Client: The target is a nuclear transport factor 2 family protein from a Thermoplasmatota archaeon: MQHTTKSETVLMAFERYIDAFNNCDLEEIKRQLNVDVEIQFNGAIASQGRDTIIPDYDSDFKIGKQVEVTRGPVIQDNGETVDVDVTLVATTPGIEVVQLDVVYKYDVSSMTQVRHIIDNVKKLSS

The starting binder is: MTDEEKLLEFKEEQTKDLNDFLKAIAYKIFINMSKRGLAKGESVEKIKEENKVLADGFKKNQKQ

Predicted complex (target, then binder):
């Protein structure tokens, strides 16, 4: 008998994803990203493909970017995906603090993120 | 003008009124979207449509 729900399983995966980002664990980031992952900004497709976006994570790691969940995570099972709805604050020391809203859509059968829907990007004063 | 030149001109027009922070983000994404669209054989008109959706979202973010 399974003692965790799909939503709980995805929440645990998302927490691992955030921890991986903050620990510069590129291997875990790769495991979490679907090969065909799609990044949307403001409803437009900004990037497609894990191989296309991995260099962006590597760049973020090199400048010391850290992320914190400041709203949510709100988990919603939409049948085909389980969605994680958050506000993130991304801090790059000595450079900037950025706030953004993100919905991470998980495909539960593969436990990979198939889409990031990014909105409301703004720079915060420090 | 080449398709690349038309898209560059459009990107400048769409980003001219954004603050420096949003302009930098939007410009990088516009370049990537345009390269992808041209590589797929999409028309300049379709690529402009997609870029306009992005730009309108950034303009909305700036007004909030």
């Amino acid at each position: 008998m399974q003692h965790t729900t799909k939503s709980e399983t995805v929440l645990m995966a998302f927490e691992r994803y955030i921890d991986a980002f903050n620990n510069c664990d590129l291997e875990e980031i790769k495991r979490q990203l679907n090969v065909d992952v799609e990044i949307q900004f403001n409803g437009a497709i900004a990037s497609q493909g894990r191989d296309t976006i991995i260099p962006d994570y590597d760049s973020d790691f090199k400048i010391g970017k850290q992320v914190e969940v400041t709203r949510g995570p709100v988990i919603q099972d939409n049948g085909e995906t389980v969605d994680v709805d958050v506000t993130l604050v991304a801090t790059t020391p000595g450079i900037e603090v950025v706030q953004l809203d993100v919905v991470y859509k998980y495909d539960v059968s593969s436990m990979t993120q198939v889409r990031h829907i990014i909105d409301n990007v703004k720079k915060l004063s420090s | 003008m080449t398709d690349e030149e038309k898209l560059l001109e459009f990107k400048e027009e769409q980003t001219k009124d954004l603050n420096d922070f949003l302009k930098a983000i939007a410009y990088k994404i516009f370049i990537n979207m345009s390269k992808r669209g041209l590589a797929k054989g999409e028309s300049v008109e379709k690529i402009k449509e997609e870029n306009k959706v992005l730009a309108d979202g950034f303009k909305k973010n700036q007004k909030q």

Consultant: All structures and effects on binding here are computed estimates, with no experimental test behind them.

Client: The first trial is F58→V in the binder. What does F58 touch?

Consultant: It sits in helix 3 and rests against F41, on a target strand. With valine, the modelled interface deteriorates sharply, and the binder has no reliable placement. Valine is probably too small to replace the ring. The starting design remains the parent, the best so far on which each change is made.

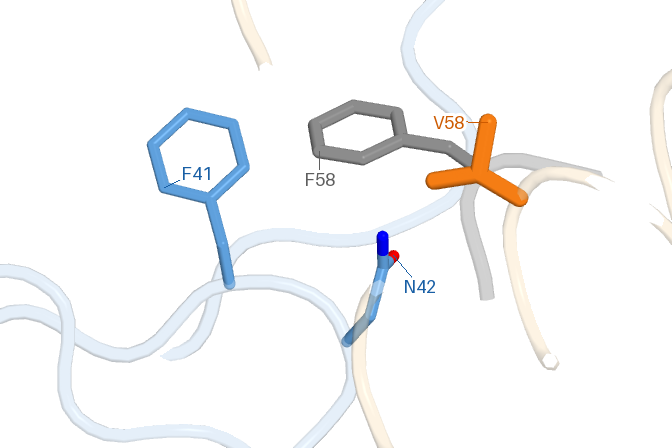
F58→V laid onto the parent's pose near target F41 and N42, with the old side chain gray, the new one orange and target residues blue. Only one of the repeated predictions is pictured each time, with dashes for its possible hydrogen bonds; the text follows the consensus of the predictions, so the two can differ.

Client: What about F58→E, at that same contact with target F41?

Consultant: It is far inferior by the score, again without a trustworthy pose. Burying a charge against an aromatic ring is likely costly. F58 stays.

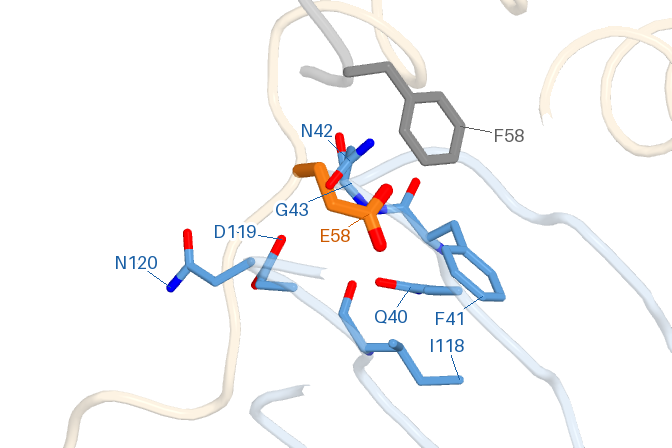
F58→E laid onto the parent's pose, with target residues including F41, N42 and N120.

Client: And N32→K, in the binder's helix 2?

Consultant: N32 only grazes target A46. The modelled interface improves with lysine, which forms a salt bridge to target D56, while binder K28 loses its own bridge to that residue. The longer, positive side chain seems well placed to reach the acid. This becomes the parent.

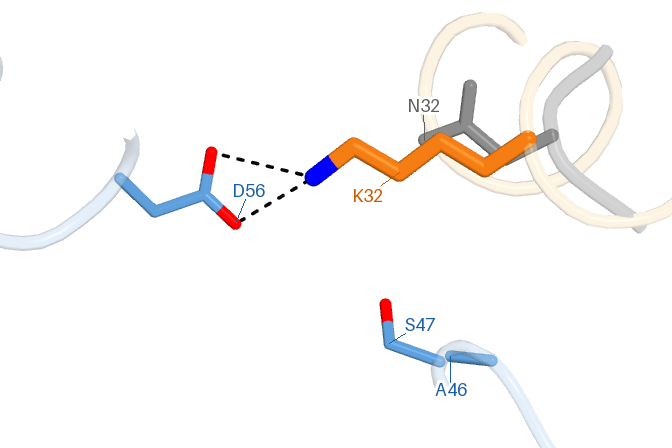
N32→K with target A46, S47 and D56.

Client: What does A55→V do?

Consultant: A55, in helix 3, has no lasting contact with the target. The variant is superior by the score, although valine makes none either. Nearby, binder L54 gains a backbone hydrogen bond to target N42, and F58 now also leans on N42. Binder I25 leaves target F41, and L54 leaves target A44. The helix may settle differently, but the contacts give no clear explanation. V55 is carried forward.

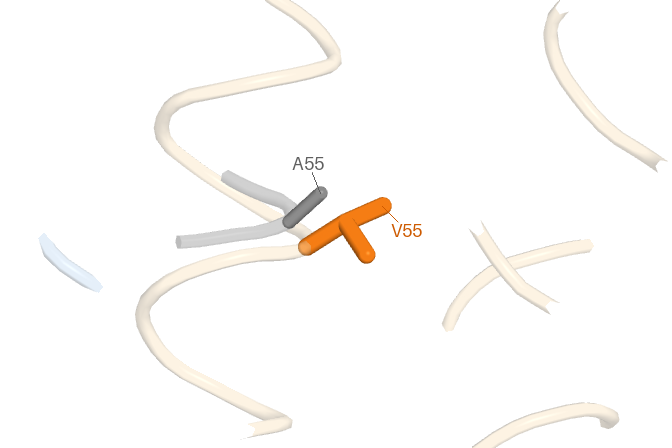
A55→V, with no target residue close enough to draw.

Client: How does F21→H fare?

Consultant: F21, in helix 2, lies against target V98 and the loop residues V121, K122 and K123. The modelled interface deteriorates badly, leaving no dependable pose. Histidine is smaller and more polar, probably a poor match for the valines and the greasy stems of the lysines. F21 stays.

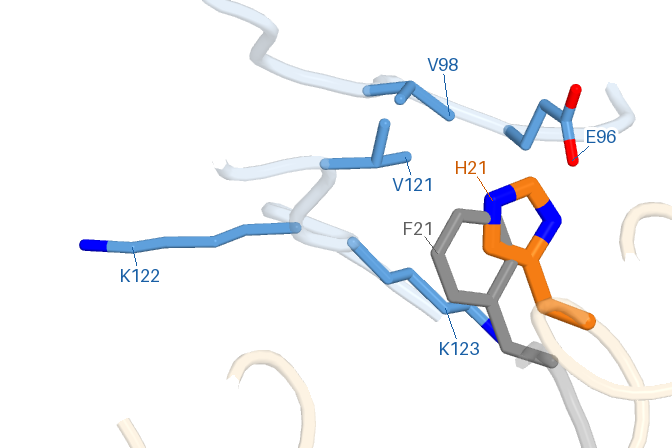
F21→H with target E96, V98, V121, K122 and K123.

Client: And K23→R, in the same helix?

Consultant: K23 has no steady partner on the target. The variant is about level with the parent by the score. Arginine finds no partner either, so the swap presumably matters little, and it is not kept.

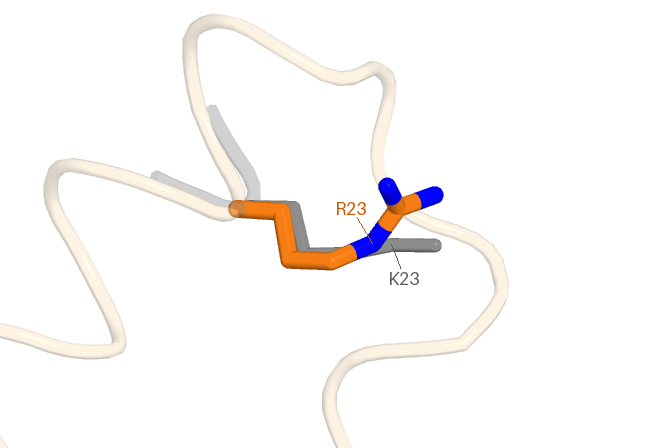
K23→R, with no target residue near enough to show.

Client: What happens with F58→I?

Consultant: In this parent, F58 touches target F41, N42 and V121. Isoleucine is far inferior by the score, and the binder's position becomes uncertain. Being hydrophobic appears insufficient, since a branched chain cannot copy a broad, flat ring. The parent stands.

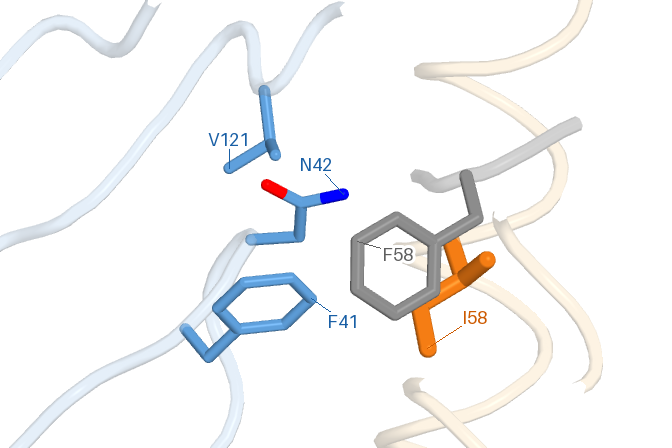
F58→I with target F41, N42 and V121.

Client: What about L22→Y?

Consultant: L22, in helix 2, just brushes target V121. Here the modelled interface improves. Tyrosine packs against V121 and hydrogen bonds to its backbone, so a longer side chain with both a ring and a hydroxyl seems to suit the loop's edge. Y22 joins K32 and V55 in the new parent.

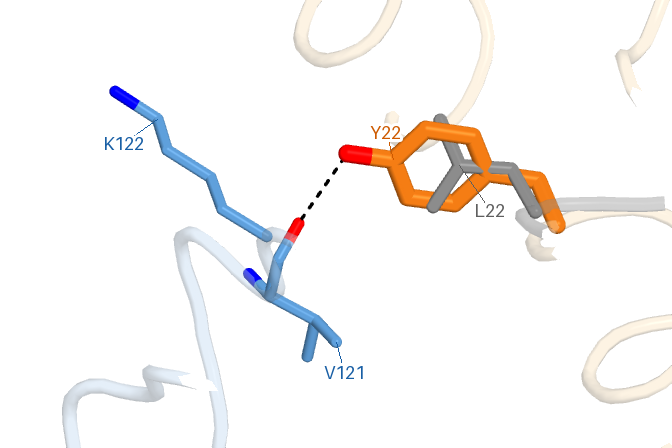
L22→Y with target V121 and K122.

Client: How about F58→H?

Consultant: This replaces the ring lying on target F41, N42 and V121 with another ring. The modelled interface deteriorates severely, and no convincing pose emerges. Histidine is flat, but probably too small and polar for the site. F58 is retained.

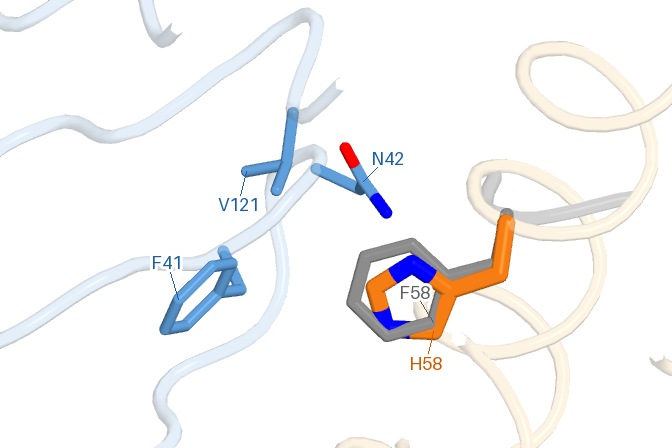
F58→H with target F41, N42 and V121.

Client: And K23→R, now with Y22 beside it?

Consultant: K23 still has no stable hold on the target. The modelled interface is essentially unchanged, and arginine again makes no lasting contact. The parent keeps lysine.

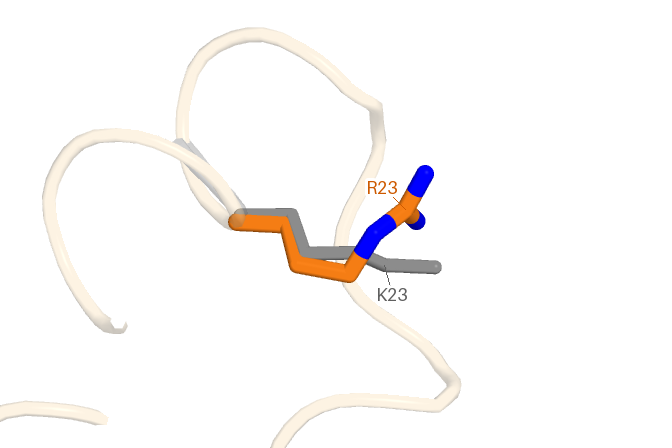
K23→R, with no target residue within drawing distance.

Client: What does L54→G do?

Consultant: L54, in helix 3, packs against target F41, and its backbone hydrogen bonds to target N42. Glycine is far inferior by the score. The backbone bond survives, but the packing is gone. Helix 2 also shifts its contacts: binder R36 gives up its packing on target I45 and its bonds to the backbone of I45 and A46, and bonds to target Q48 instead. Binder K32 now rests on target T52, and binder M33 on I45. Those gains apparently cannot offset the losses, and glycine may also loosen the helix. L54 stays.

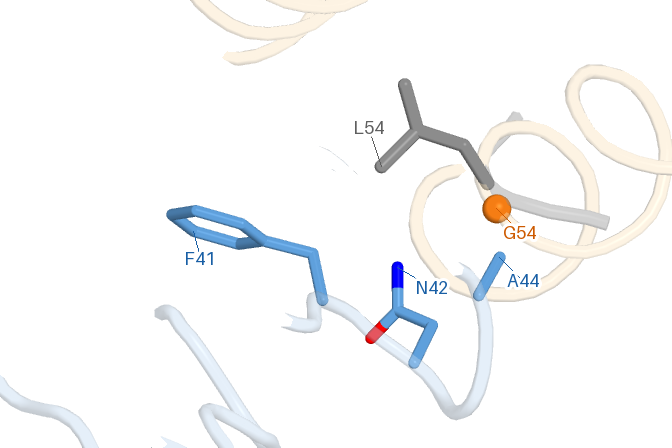
L54→G with target F41, N42 and A44.

Client: And its neighbor, V53→T?

Consultant: V53 rests on target A44. By the score, the two designs are about even. Threonine has a similar shape and keeps the contact, suggesting that this spot tolerates some polarity. The change is not adopted.

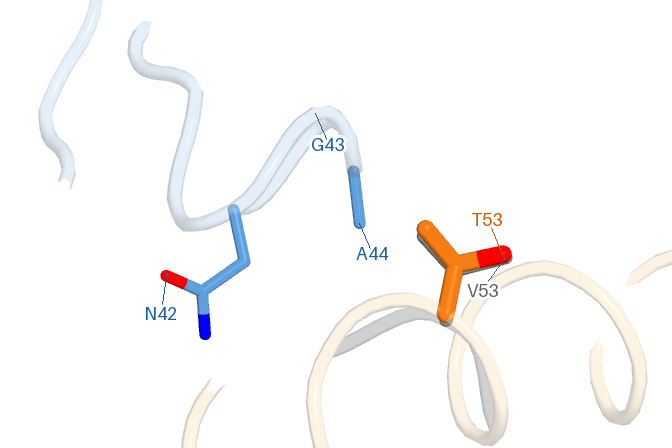
V53→T with target N42, G43 and A44.

Client: How does F58→M fare?

Consultant: F58 still spans target F41, N42 and V121. With methionine, the modelled interface deteriorates greatly. It reaches only F41, which binder I25 now touches too. A flexible chain seems unable to cover the same surface; taken together, the replacements suggest a need for a large, flat, nonpolar group. The parent is unchanged.

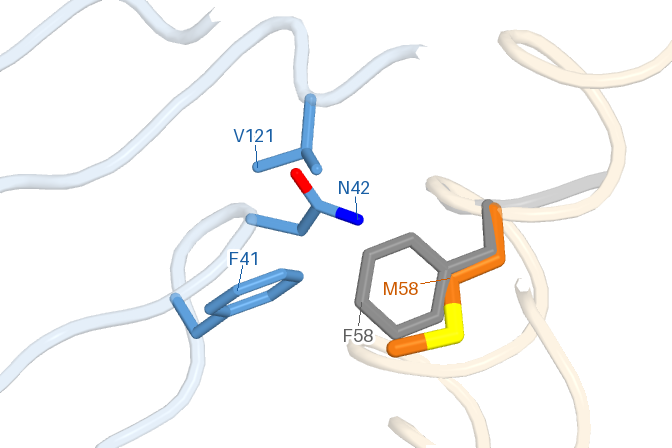
F58→M with target F41, N42 and V121.

Client: What about F21→M?

Consultant: F21 covers target V98, V121, K122 and K123. Methionine is inferior by the score, though less drastically than histidine was. It keeps the lysines but loses the valines, while binder E50 gains a hydrogen bond to the backbone of target I45. Its nonpolar character probably preserves part of the fit, without the ring's breadth. F21 remains.

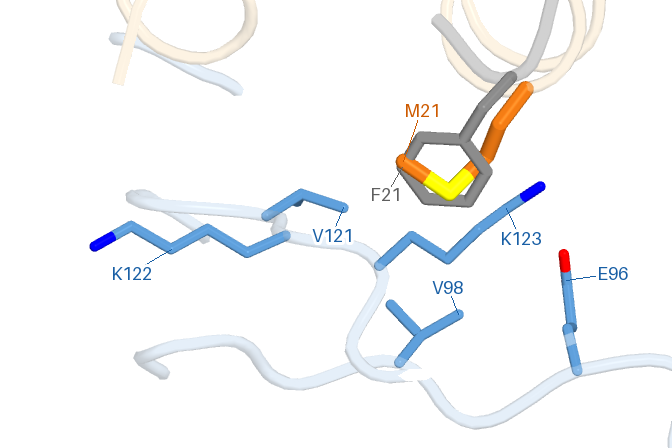
F21→M with target E96, V98, V121, K122 and K123.

Client: And K28→R?

Consultant: In the current parent, K28 in helix 2 again has a salt bridge to target D56. The modelled interface holds roughly steady, even though arginine makes no persistent contact. Binder K32 also pairs with D56, which may make this bridge dispensable. The parent keeps K28.

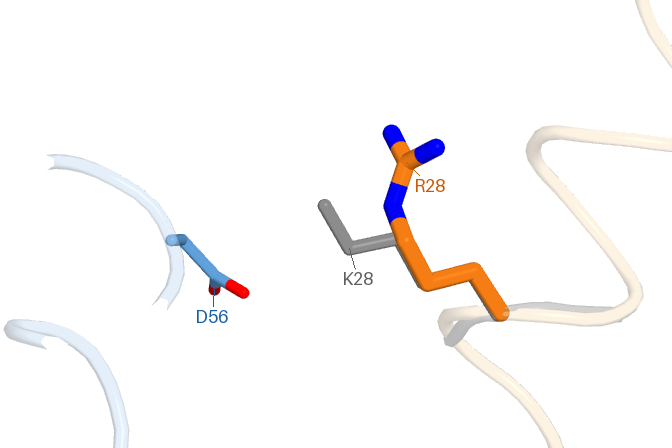
K28→R with target D56.

Client: What happens with K32→R?

Consultant: K32 bridges to target D56 and hydrogen bonds to the backbone of target T52. The variant is comparable by the score. Arginine keeps the bridge, packs against T52 and hydrogen bonds to target S47 instead. Either long, positive side chain appears to serve, and lysine stays.

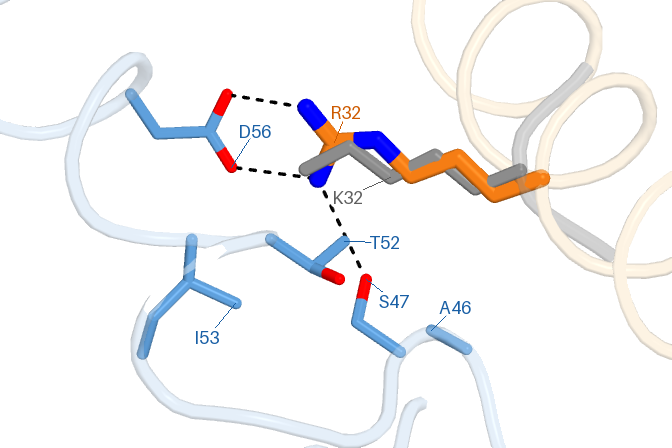
K32→R with target A46, S47, T52, I53 and D56.

Client: How about Y22→E?

Consultant: Y22 lies against target V121 and bonds to its backbone. The modelled interface deteriorates with glutamate, which has no steady contact. Binder F58 also loses target N42, while binder I25 picks up target F41. Glutamate lacks the ring and ordinarily cannot donate a hydrogen bond, which may explain the drop. Y22 is kept.

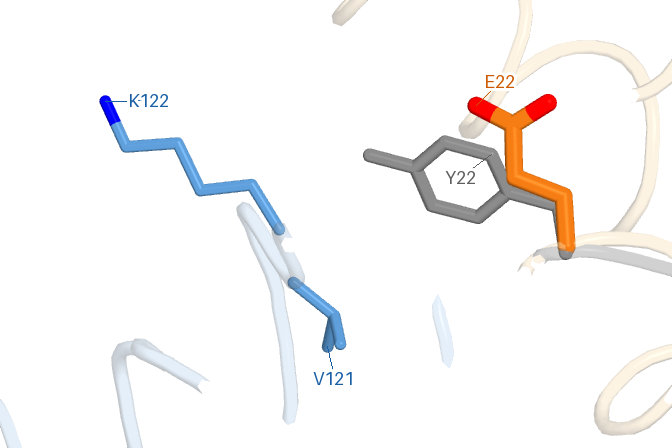
Y22→E with target V121 and K122.

Client: And V53→I?

Consultant: V53 touches target A44, and enlarging it leaves the design about equal by the score. Isoleucine keeps that contact, while binder E50 gains packing on A44 and a hydrogen bond to the backbone of target I45. The contacts do not explain why those additions bring no benefit. The parent stands.

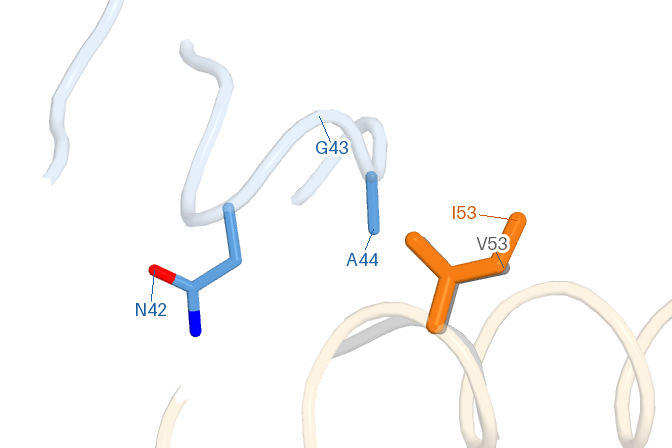
V53→I with target N42, G43 and A44.

Client: Which design is best overall?

Consultant: The one carrying L22→Y + N32→K + A55→V. It is far superior to the start by the score, and its interface is predicted with confidence.

Its sequence is: MTDEEKLLEFKEEQTKDLNDFYKAIAYKIFIKMSKRGLAKGESVEKIKEENKVLVDGFKKNQKQ

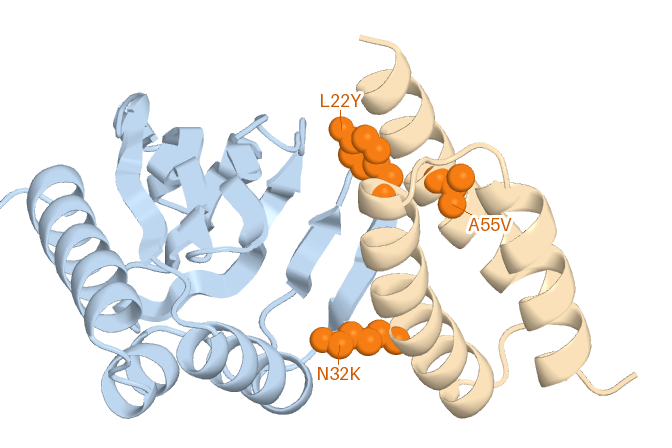
The final complex, with the target pale blue, the binder pale orange and side chains that differ from the start as orange spheres.

Client: So what does this target want from a binder?

Consultant: The predictions favor a nonpolar core: binder F58 and L54 against target F41, and binder F21 across target V98 and the V121 to K123 loop. They also favor tyrosine at binder position 22, where it can both pack and hydrogen bond at target V121, and lysine or arginine at 32, facing target D56. Valine is preferred to alanine at 55, apparently for indirect reasons.

Binder I29 on target F41 and A46, R36 along the backbone of target I45 and A46, and K40 at target Q48 complete the modelled interface, though no trial changes them. Binder positions 23, 28 and 53 tolerate the conservative changes tried.

The predictions argue against trading either F21 or F58 for a smaller, polar or flexible side chain, stripping position 54 to glycine, or putting an acid at 22.